Researcher: The target is a bacterial methyltransferase type 11 domain-containing protein, with this sequence: MSHLDAIRSDEGYAEILANWDQTFYARFTDALRPAKGGARVLDAGCGVGQVVARLASGGFEAHGVDVSGPNIDKARQFSDRCRLYDGRHLPYPDDYFASVGALNVLEHVEEPEDFILELARVTEPGGRVVISSPNFYRVLGFRDYHPRMRGLATKWRNWMRLRDKRRQMKNDPASVRFDRMTPIVKEPFTPDDDAIVATNPLEMKFFLERTGCIVETVSCTDRYVAAPVDFLLNATPLRYLMFNAFLVARKKER

The starting nanobody, numbered sequentially along its chain, is: QVQLQESGGGLVQPGGSLRLSCAASGRINSRASLSWFRQAPGKEREFVATAVWSGDITFYADSVQGRFTVSRDNAKNTVYLQMNSLKPEDTAVYYCAITLPYSGGTYERYWGQGTQVTVSS

Co-folded model of the target and the binder:
């Protein structure tokens, strides 16, 4: 059974995600909002459609796709522009959306490098791409809820791995790939236990740039960090070393 | 399966220009990357430039930025490296490599045989 098939069938998982990510939904929705009214926007991995509904109520032509039938069933209670897709090819033409986003999707995708390329493909020139995912290569920080994030030995390995990836990006950029990882199966389930890709802001930035996007913002986010602390962290390189990744990029003009 | 052949190397004076070619044969995935590497005598092979096969996206090593330009001719399955303002430090064997996209976080790479570039007065 593929990781994708498990996500498609888990109604309990859909409810957890809808409630767990409220802070990211607000920030993510704000980042997706185009300047021009009525513009087309996409939430790739739309879940139960909360972001799509919010953007539609703001007057945008909001679309959503998800691999989960139960999620799409719920999303269709709020919008007829939410639909099921295969998790690989976005069912839209090139250069179609003013803004495209994926919140907590990339870490579950079997081909994350190609997925970022798909996000850029469907984004119009000058349009925006927004991606957010956990940072599995945390070196510093607290509230480290995943084994890949916590412990002195793990943080040392993460530091070394990030150093090696920076070196690889400089010395052999064509060979860079996200690391894959085995999902954790346990009770009680936590949302990131099922991740199969070790997402991190360094490689997320790298792959956005490799699609021809200009990365305008790299930030770290955490639900429980107060706004002044969040601001100070994001003024420093610590944004690569802790919490979750939140990136905003713009597809180059022709 | 993919075969690469470099050409266009030679002897040139400092400040001069050369254009290298890398002709690819066989089937090439549109998302593959074509890269130029170089190896000077007594040194390790180093990255020079890369281009995505089907796109306009290019990346350069700091040492060649602004002097070298990668371009392609899809009709000929050929990628070019235009080298301007050449310096003696650019003397090396230049290799073309193609890196295929793979699932599962790995990649496959094929190398050309290399072409000599010598920059000397």
């Amino acid at each position: 059974m593929s990781h994708l098939d498990a996500i498609r069938s888990d109604e309990g998982y859909a409810e957890i995600l809808a409630n767990w990510d409220q802070t990211f939904y607000a920030r993510f929705t704000d980042a997706l909002r185009p300047a021009k009214g009525g513009a087309r926007v996409l939430d790739a991995g739309c879940g139960v459609g909360q972001v799509v509904a919010r953007l539609a109520s703001g007057g945008f032509e909001a679309h959503g796709v998800d691999v989960s039938g139960p999620n799409i069933d719920k999303a269709r209670q709020f919008s007829d522009r939410c639909r099921l897709y295969d998790g690989r090819h976005l069912p839209y033409p090139d250069d179609y959306f003013a803004s495209v986003g994926a919140l907590n999707v990339l870490e579950h995708v079997e081909e994350p490098e190609d997925f970022i390329l798909e996000l850029a493909r469907v984004t119009e020139p000058g349009g925006r791409v927004v991606i957010s995912s956990p940072n599995f290569y945390r070196v510093l920080g607290f509230r480290d809820y995943h084994p890949r994030m916590r412990g002195l030995a793990t943080k040392w390995r993460n530091w070394m791995r990030l150093r090696d990836k920076r070196r690889q990006m400089k010395n052999d950029p064509a060979s860079v790939r996200f690391d894959r990882m085995t999902p954790i199966v346990k009770e009680p389930f936590t949302p990131d236990d099922d991740a199969i890709v070790a997402t991190n802001p360094l490689e997320m930035k790298f792959f956005l740039e490799r699609t021809g996007c200009i990365v305008e913002t790299v930030s770290c986010t955490d639900r429980y960090v107060a706004a002044p602390v969040d601001f100070l962290l994001n003024a420093t390189p610590l944004r690569y070393l802790m919490f979750n990744a939140f990136l905003v990029a713009r597809k180059k003009e022709r | 399966q993919v075969q690469l052949q470099e050409s266009g190397g030679g002897l040139v004076q400092p400040g001069g220009s050369l254009r290298l070619s890398c002709a690819a044969s066989g089937r090439i995935n549109s998302r593959a990357s074509l890269s130029w590497f170089r190896q000077a005598p007594g040194k390790e092979r180093e990255f020079v430039a890369t281009a995505v096969w089907s796109g306009d996206i290019t990346f350069y090593a700091d040492s060649v930025q602004g002097r070298f330009t990668v371009s392609r001719d899809n009709a000929k399955n050929t990628v070019y490296l235009q080298m301007n303002s050449l310096k003696p430090e650019d003397t090396a064997v230049y290799y073309c490599a193609i890196t295929l996209p793979y699932s599962g976080g790995t990649y496959e790479r094929y190398w050309g045989q290399g072409t000599q570039v010598t920059v000397s007065s």

Modeller: All structures and outcomes here are computed predictions, with no lab measurement behind them.

Researcher: Is R31T+G105P, in the binder's CDR1 and CDR3, worth synthesizing for tighter binding?

Modeller: No, it is predicted to bind worse, so the starting design remains the parent, the one each step builds on. Binder R31 forms salt bridges with target D114 and E118 and rests against L117, while binder G105 only grazes target R177, F178 and R180. Threonine gives up the charge and proline restricts the loop, but the variant has no reliable pose, and either edit could be responsible.

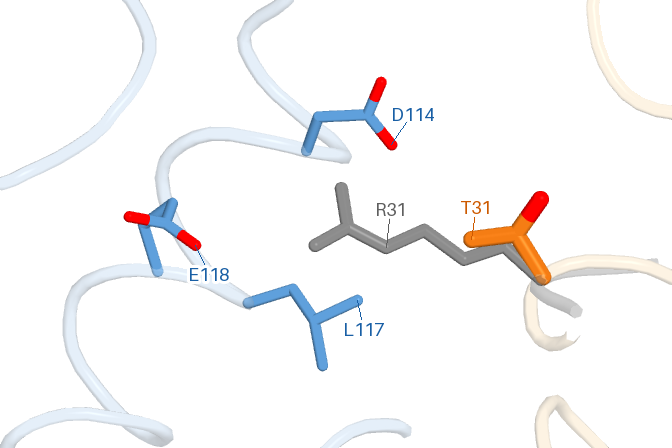
R31T near target D114, L117 and E118, overlaid on the parent's pose, with the old side chain gray, the new one orange and target residues blue. In every panel, a dashed line is a polar contact in that particular model; the discussion ignores those that don't recur across predictions.

Researcher: Would F59Y+P101L, in CDR2 and CDR3, strengthen the grip?

Modeller: No, predicted binding stays roughly where it is, and the parent is kept. Binder F59 lies against target R210, whereas Y59 lies against P173 and F206. Binder P101 skims target R177, and L101 skims A174, V176 and R210. Binder Y107 gains packing on R177, but the R31 salt bridge to E118 and the hydrogen bond from the binder's L100 backbone to R177 disappear. The gains and losses may cancel.

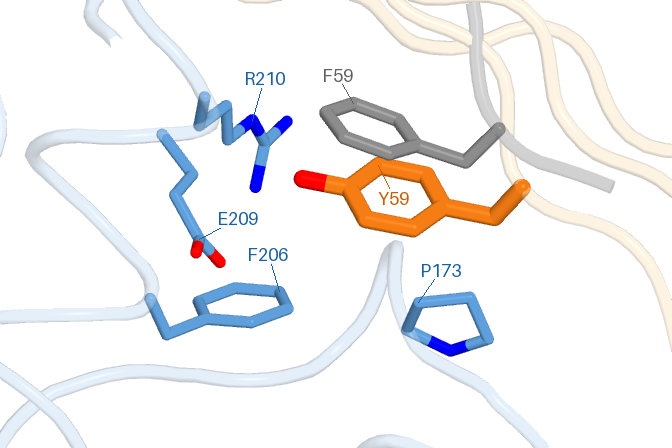
F59Y with target P173, F206, E209 and R210.

Researcher: How does R31L alone compare with the parent in affinity?

Modeller: It is predicted to fall short and is dropped. Leucine could suit target L117, but it cannot replace arginine's salt bridges to D114 and E118, and no dependable pose emerges. I infer that this acidic patch favors a long, positive side chain.

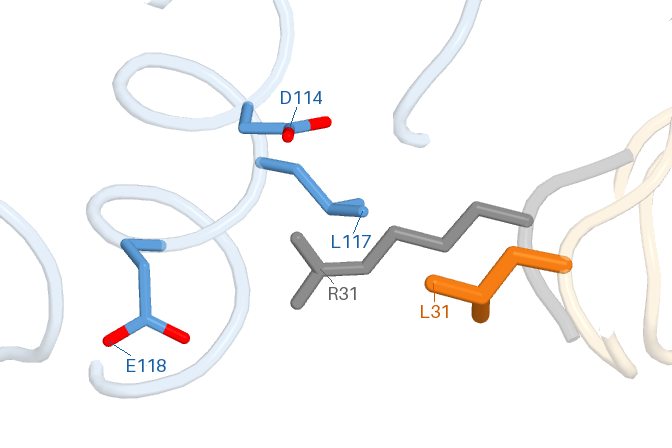
R31L overlaid on the parent's pose, near target D114, L117 and E118.

Researcher: Is Y102G, in CDR3, a poorer binder than the parent?

Modeller: Yes, it is predicted to be poorer, so the tyrosine stays. Binder Y102 only brushes target E111 and R177, yet with glycine the complex has no clear arrangement. Such light contacts don't explain the loss, though the side chain may help shape the loop.

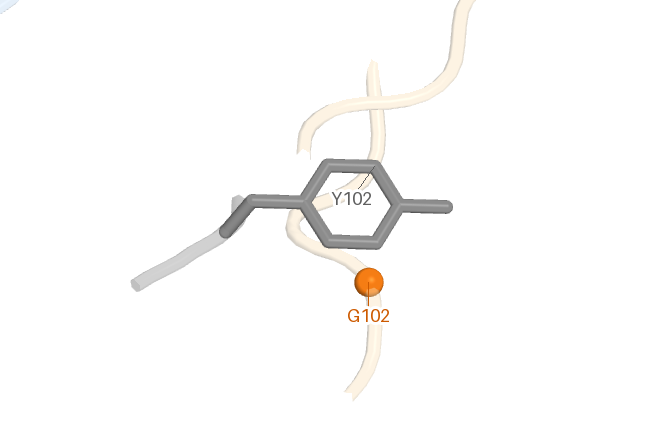
Y102G overlaid on the parent's pose, with no target residue close enough to draw.

Researcher: Is Y102F worth making for tighter binding?

Modeller: No, it is also expected to bind worse and is set aside. Phenylalanine keeps the ring and lacks only the hydroxyl, but its pose is uncertain too. Both replacements remove that hydroxyl, so it may matter near the charged target residues E111 and R177, although the parent shows no steady hydrogen bond from it.

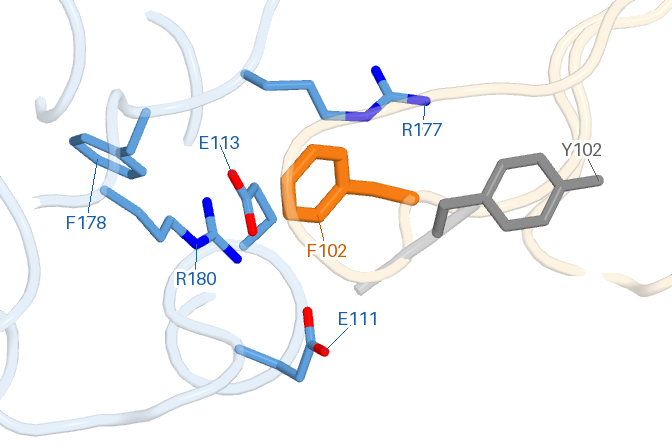
Y102F with target E111, E113, R177, F178 and R180.

Researcher: Would G104T, further along CDR3, tighten the hold?

Modeller: No, the modelled hold weakens, and the glycine is kept. Binder G104 sits at the fringe of target E111 and R180, and the threonine variant cannot be placed with confidence. A branched side chain may crowd this spot or disfavor a backbone bend that glycine allows.

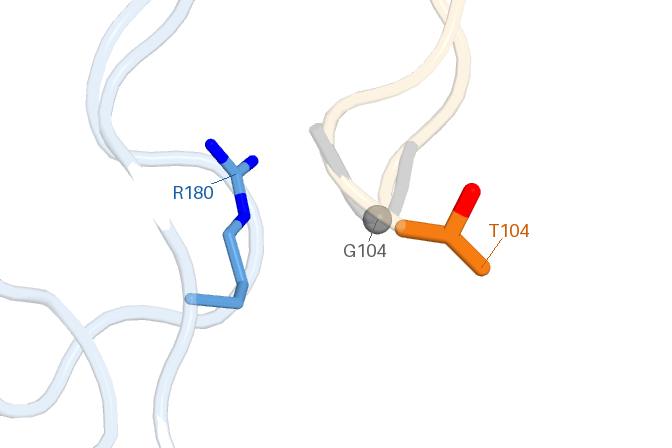
G104T beside target R180.

Researcher: How does I57V+R109K, in CDR2 and CDR3, compare with the parent?

Modeller: Its predicted affinity is lower, so neither edit is taken up. Binder I57 packs against target R210, T211 and G212, and binder R109 forms a salt bridge with target D172. Valine is a carbon smaller, and lysine keeps the charge but lacks arginine's broad hydrogen-bonding head. With two edits and no trustworthy pose, I can't assign the loss.

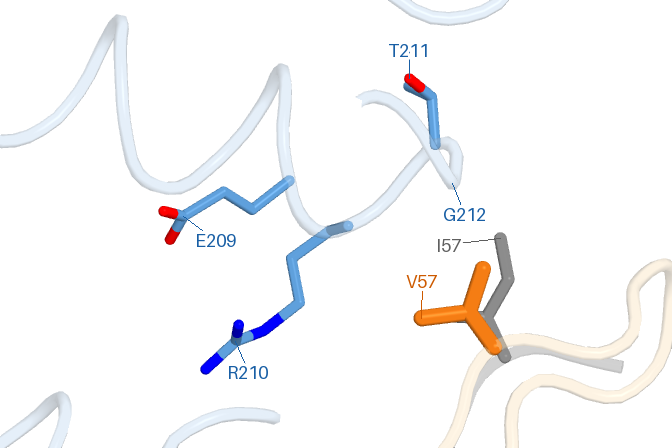
I57V overlaid on the parent's pose, near target E209, R210, T211 and G212.

Researcher: Is G55N, in CDR2, a poorer binder than the parent?

Modeller: No, it is predicted to be a far better one, and it becomes the parent. Binder G55 makes no steady contact, whereas N55 hydrogen-bonds to the backbone of target R210. That residue lies near the end of a helix, where backbone carbonyls are often free to accept a bond from an amide side chain. This probably anchors CDR2, and the gain comes despite losing the R31 bridge to target E118 and the L100 bond to target R177.

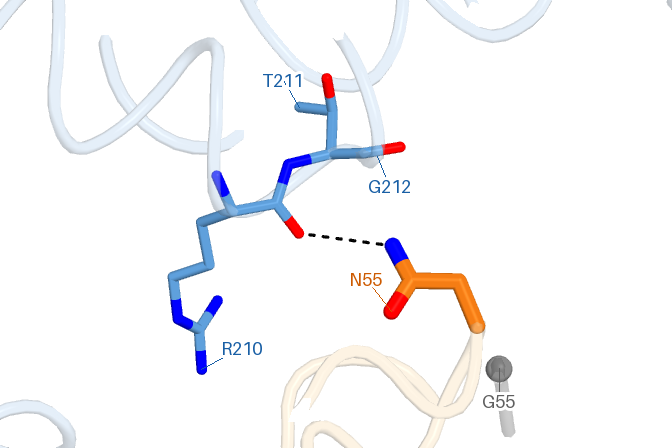
G55N with target R210, T211 and G212.

Researcher: Is P101A worth synthesizing on this parent?

Modeller: No, it probably binds worse according to the prediction, so P101 stays. Proline and alanine both make only glancing contact with target R177, which leaves the drop unexplained.

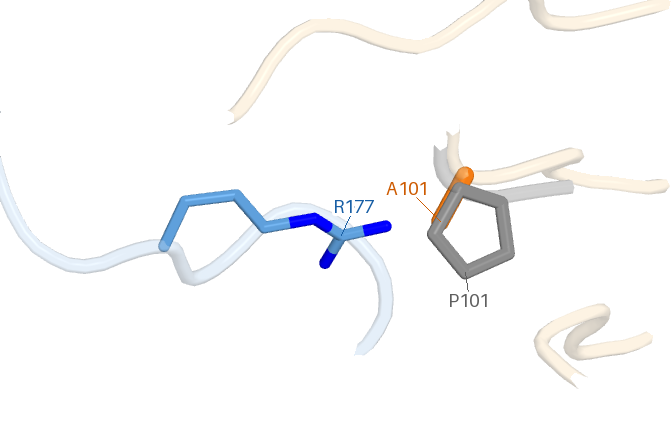
P101A beside target R177.

Researcher: Would V52I+P101S, in CDR2 and CDR3, strengthen the grip?

Modeller: Yes, the computed grip is stronger, and both edits carry forward. Binder I52 packs against target R210 as valine does, with an extra carbon to offer the arginine's long stem. Binder S101 turns proline's faint touch into a hydrogen bond with target R177, and binder Y107 gains packing on that same arginine. Serine's hydroxyl offers a polar partner that alanine lacks, but the credit belongs to the pair of edits.

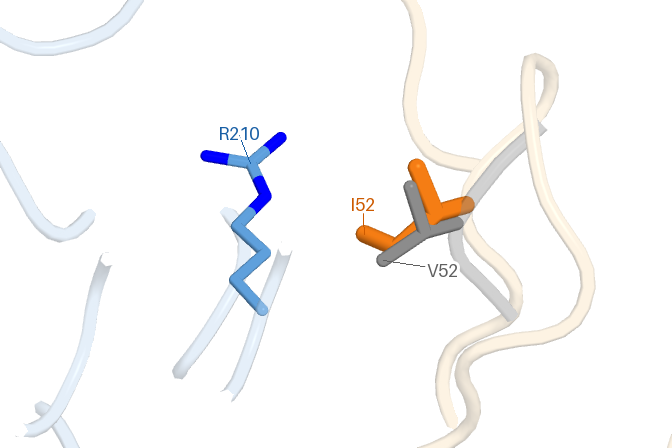
V52I beside target R210.

Researcher: How does S33Y+I57V, in CDR1 and CDR2, compare in affinity?

Modeller: It is predicted to outperform the parent and replaces it. Binder S33 touches target A174 and hydrogen-bonds to R210. Y33 keeps both interactions and also packs against R210, as suits a broad ring with a polar tip. Binder V57 still rests on R210 but loses isoleucine's contact with G212. The ring is a plausible source of the gain, though neither edit is isolated. Valine's acceptance here casts some suspicion on R109K in the earlier pair, but that parent was different.

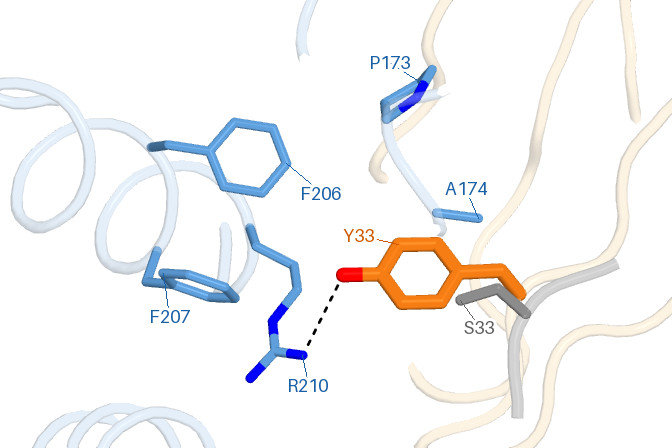
S33Y with target P173, A174, F206, F207 and R210.

Researcher: Is Y33V a poorer binder than this parent?

Modeller: Yes, far poorer in the prediction, so Y33 stays. The binder adopts a different pose, with V33 against target R121 instead of A174 and R210. Serine and tyrosine can both hydrogen-bond to R210, while valine cannot and also lacks the ring's reach. That suggests position 33 helps fix the binder's orientation.

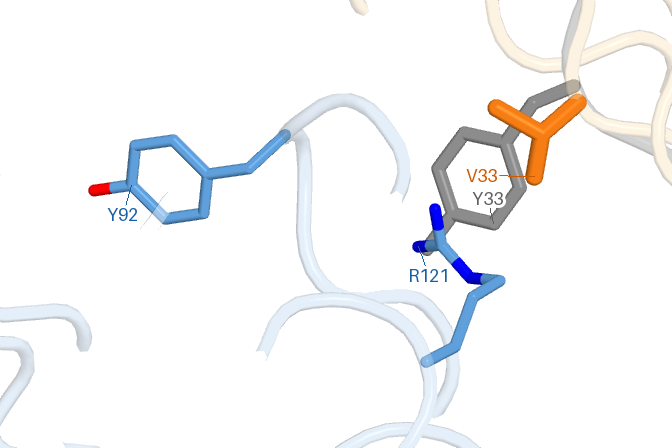
Y33V near target Y92 and R121, with the parent binder overlaid on the variant's pose.

Researcher: Is S101D worth making for tighter binding?

Modeller: Probably not, since predicted binding looks unchanged, and serine is retained. The hydrogen bond from binder S101 to target R177 becomes a salt bridge, and binder R31 gains a backbone hydrogen bond to target R210. The cost of stripping water from the charged aspartate may offset those gains.

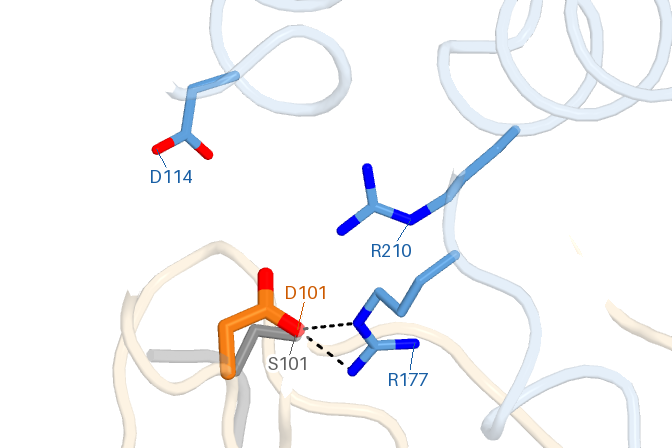
S101D with target D114, R177 and R210.

Researcher: Would Y33K+T50F, in CDR1 and CDR2, improve the hold?

Modeller: No, the predicted hold is far weaker, and the parent stands. Lysine removes the Y33 ring from target A174 and R210 and could put a positive charge beside that arginine. Binder T50 hardly reaches target P173, but a phenylalanine there may still be too bulky. No convincing pose emerges, and the two effects can't be separated.

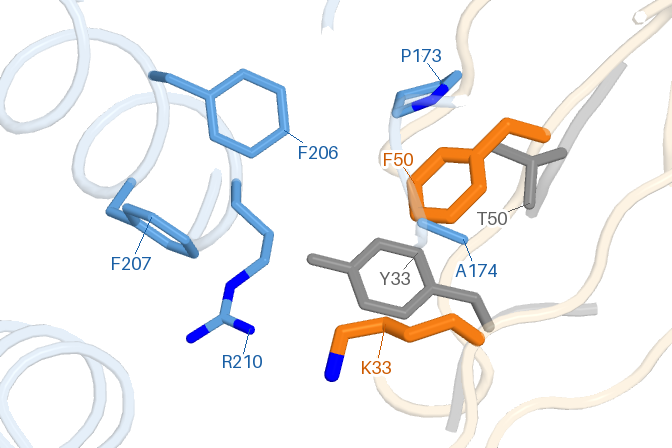
Y33K+T50F overlaid on the parent's pose, near target P173, A174, F206, F207 and R210.

Researcher: How does Y107L, in CDR3, compare with the parent?

Modeller: It falls short in predicted affinity and is dropped. Leucine packs against target S175 and R177 just as tyrosine does, so the contact partners don't account for the difference. A flat aromatic ring may simply suit the arginine's positive head better than an aliphatic side chain.

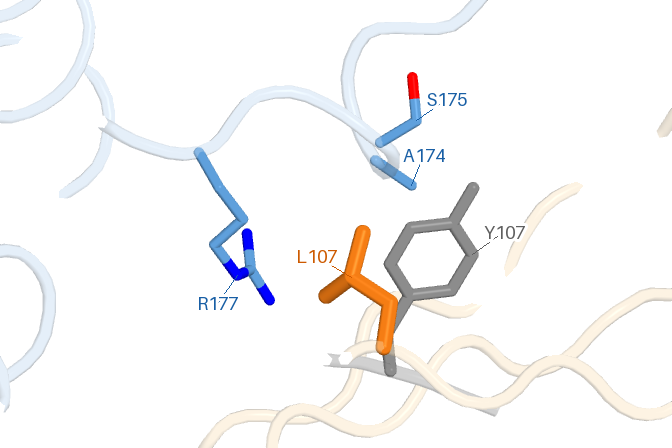
Y107L with target A174, S175 and R177.

Researcher: Which design is best overall?

Modeller: The one carrying S33Y+V52I+G55N+I57V+P101S, which has a confidently modelled interface and is predicted to bind far better than the start. Its sequence is: QVQLQESGGGLVQPGGSLRLSCAASGRINSRAYLSWFRQAPGKEREFVATAIWSNDVTFYADSVQGRFTVSRDNAKNTVYLQMNSLKPEDTAVYYCAITLSYSGGTYERYWGQGTQVTVSS

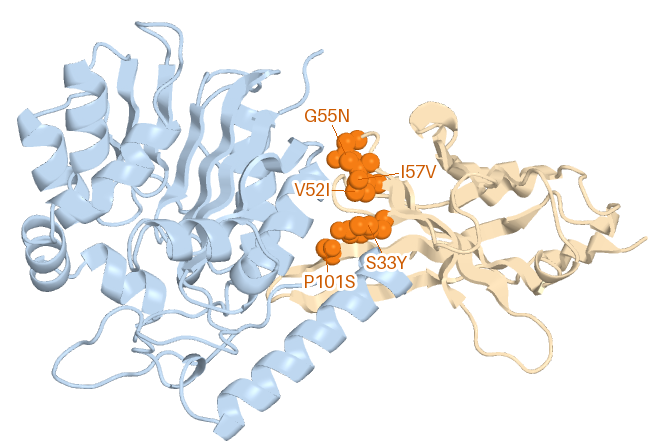
The whole final complex, with the target pale blue, the binder pale orange and side chains that differ from the start as orange spheres.

Researcher: What does this target want from a binder?

Modeller: The predictions favor surrounding target R210. That takes an amide at binder position 55 to bond with its backbone, a tyrosine at 33 to pack and hydrogen-bond, and branched hydrophobic residues at 52 and 57. At target R177, they favor a small polar partner at binder 101, where serine and aspartate do about equally well, and an aromatic ring at 107.

Around these, binder F47 covers target N171 and P173, F59 covers P173 and F206, and T99 rests on A174. Charges pair binder R31 with target D114, binder R109 with target D172, and binder D62 with target K170, though that last pair is untested. The predictions also favor keeping binder Y102, despite its light contact, and G104, whose backbone bonds to target E111 in the final design.

They argue against leucine at binder 31 or 107, valine at 33, alanine at 101, glycine or phenylalanine at 102, and threonine at 104. R31T+G105P, I57V+R109K and Y33K+T50F are disfavored as pairs, with the share of each edit unresolved.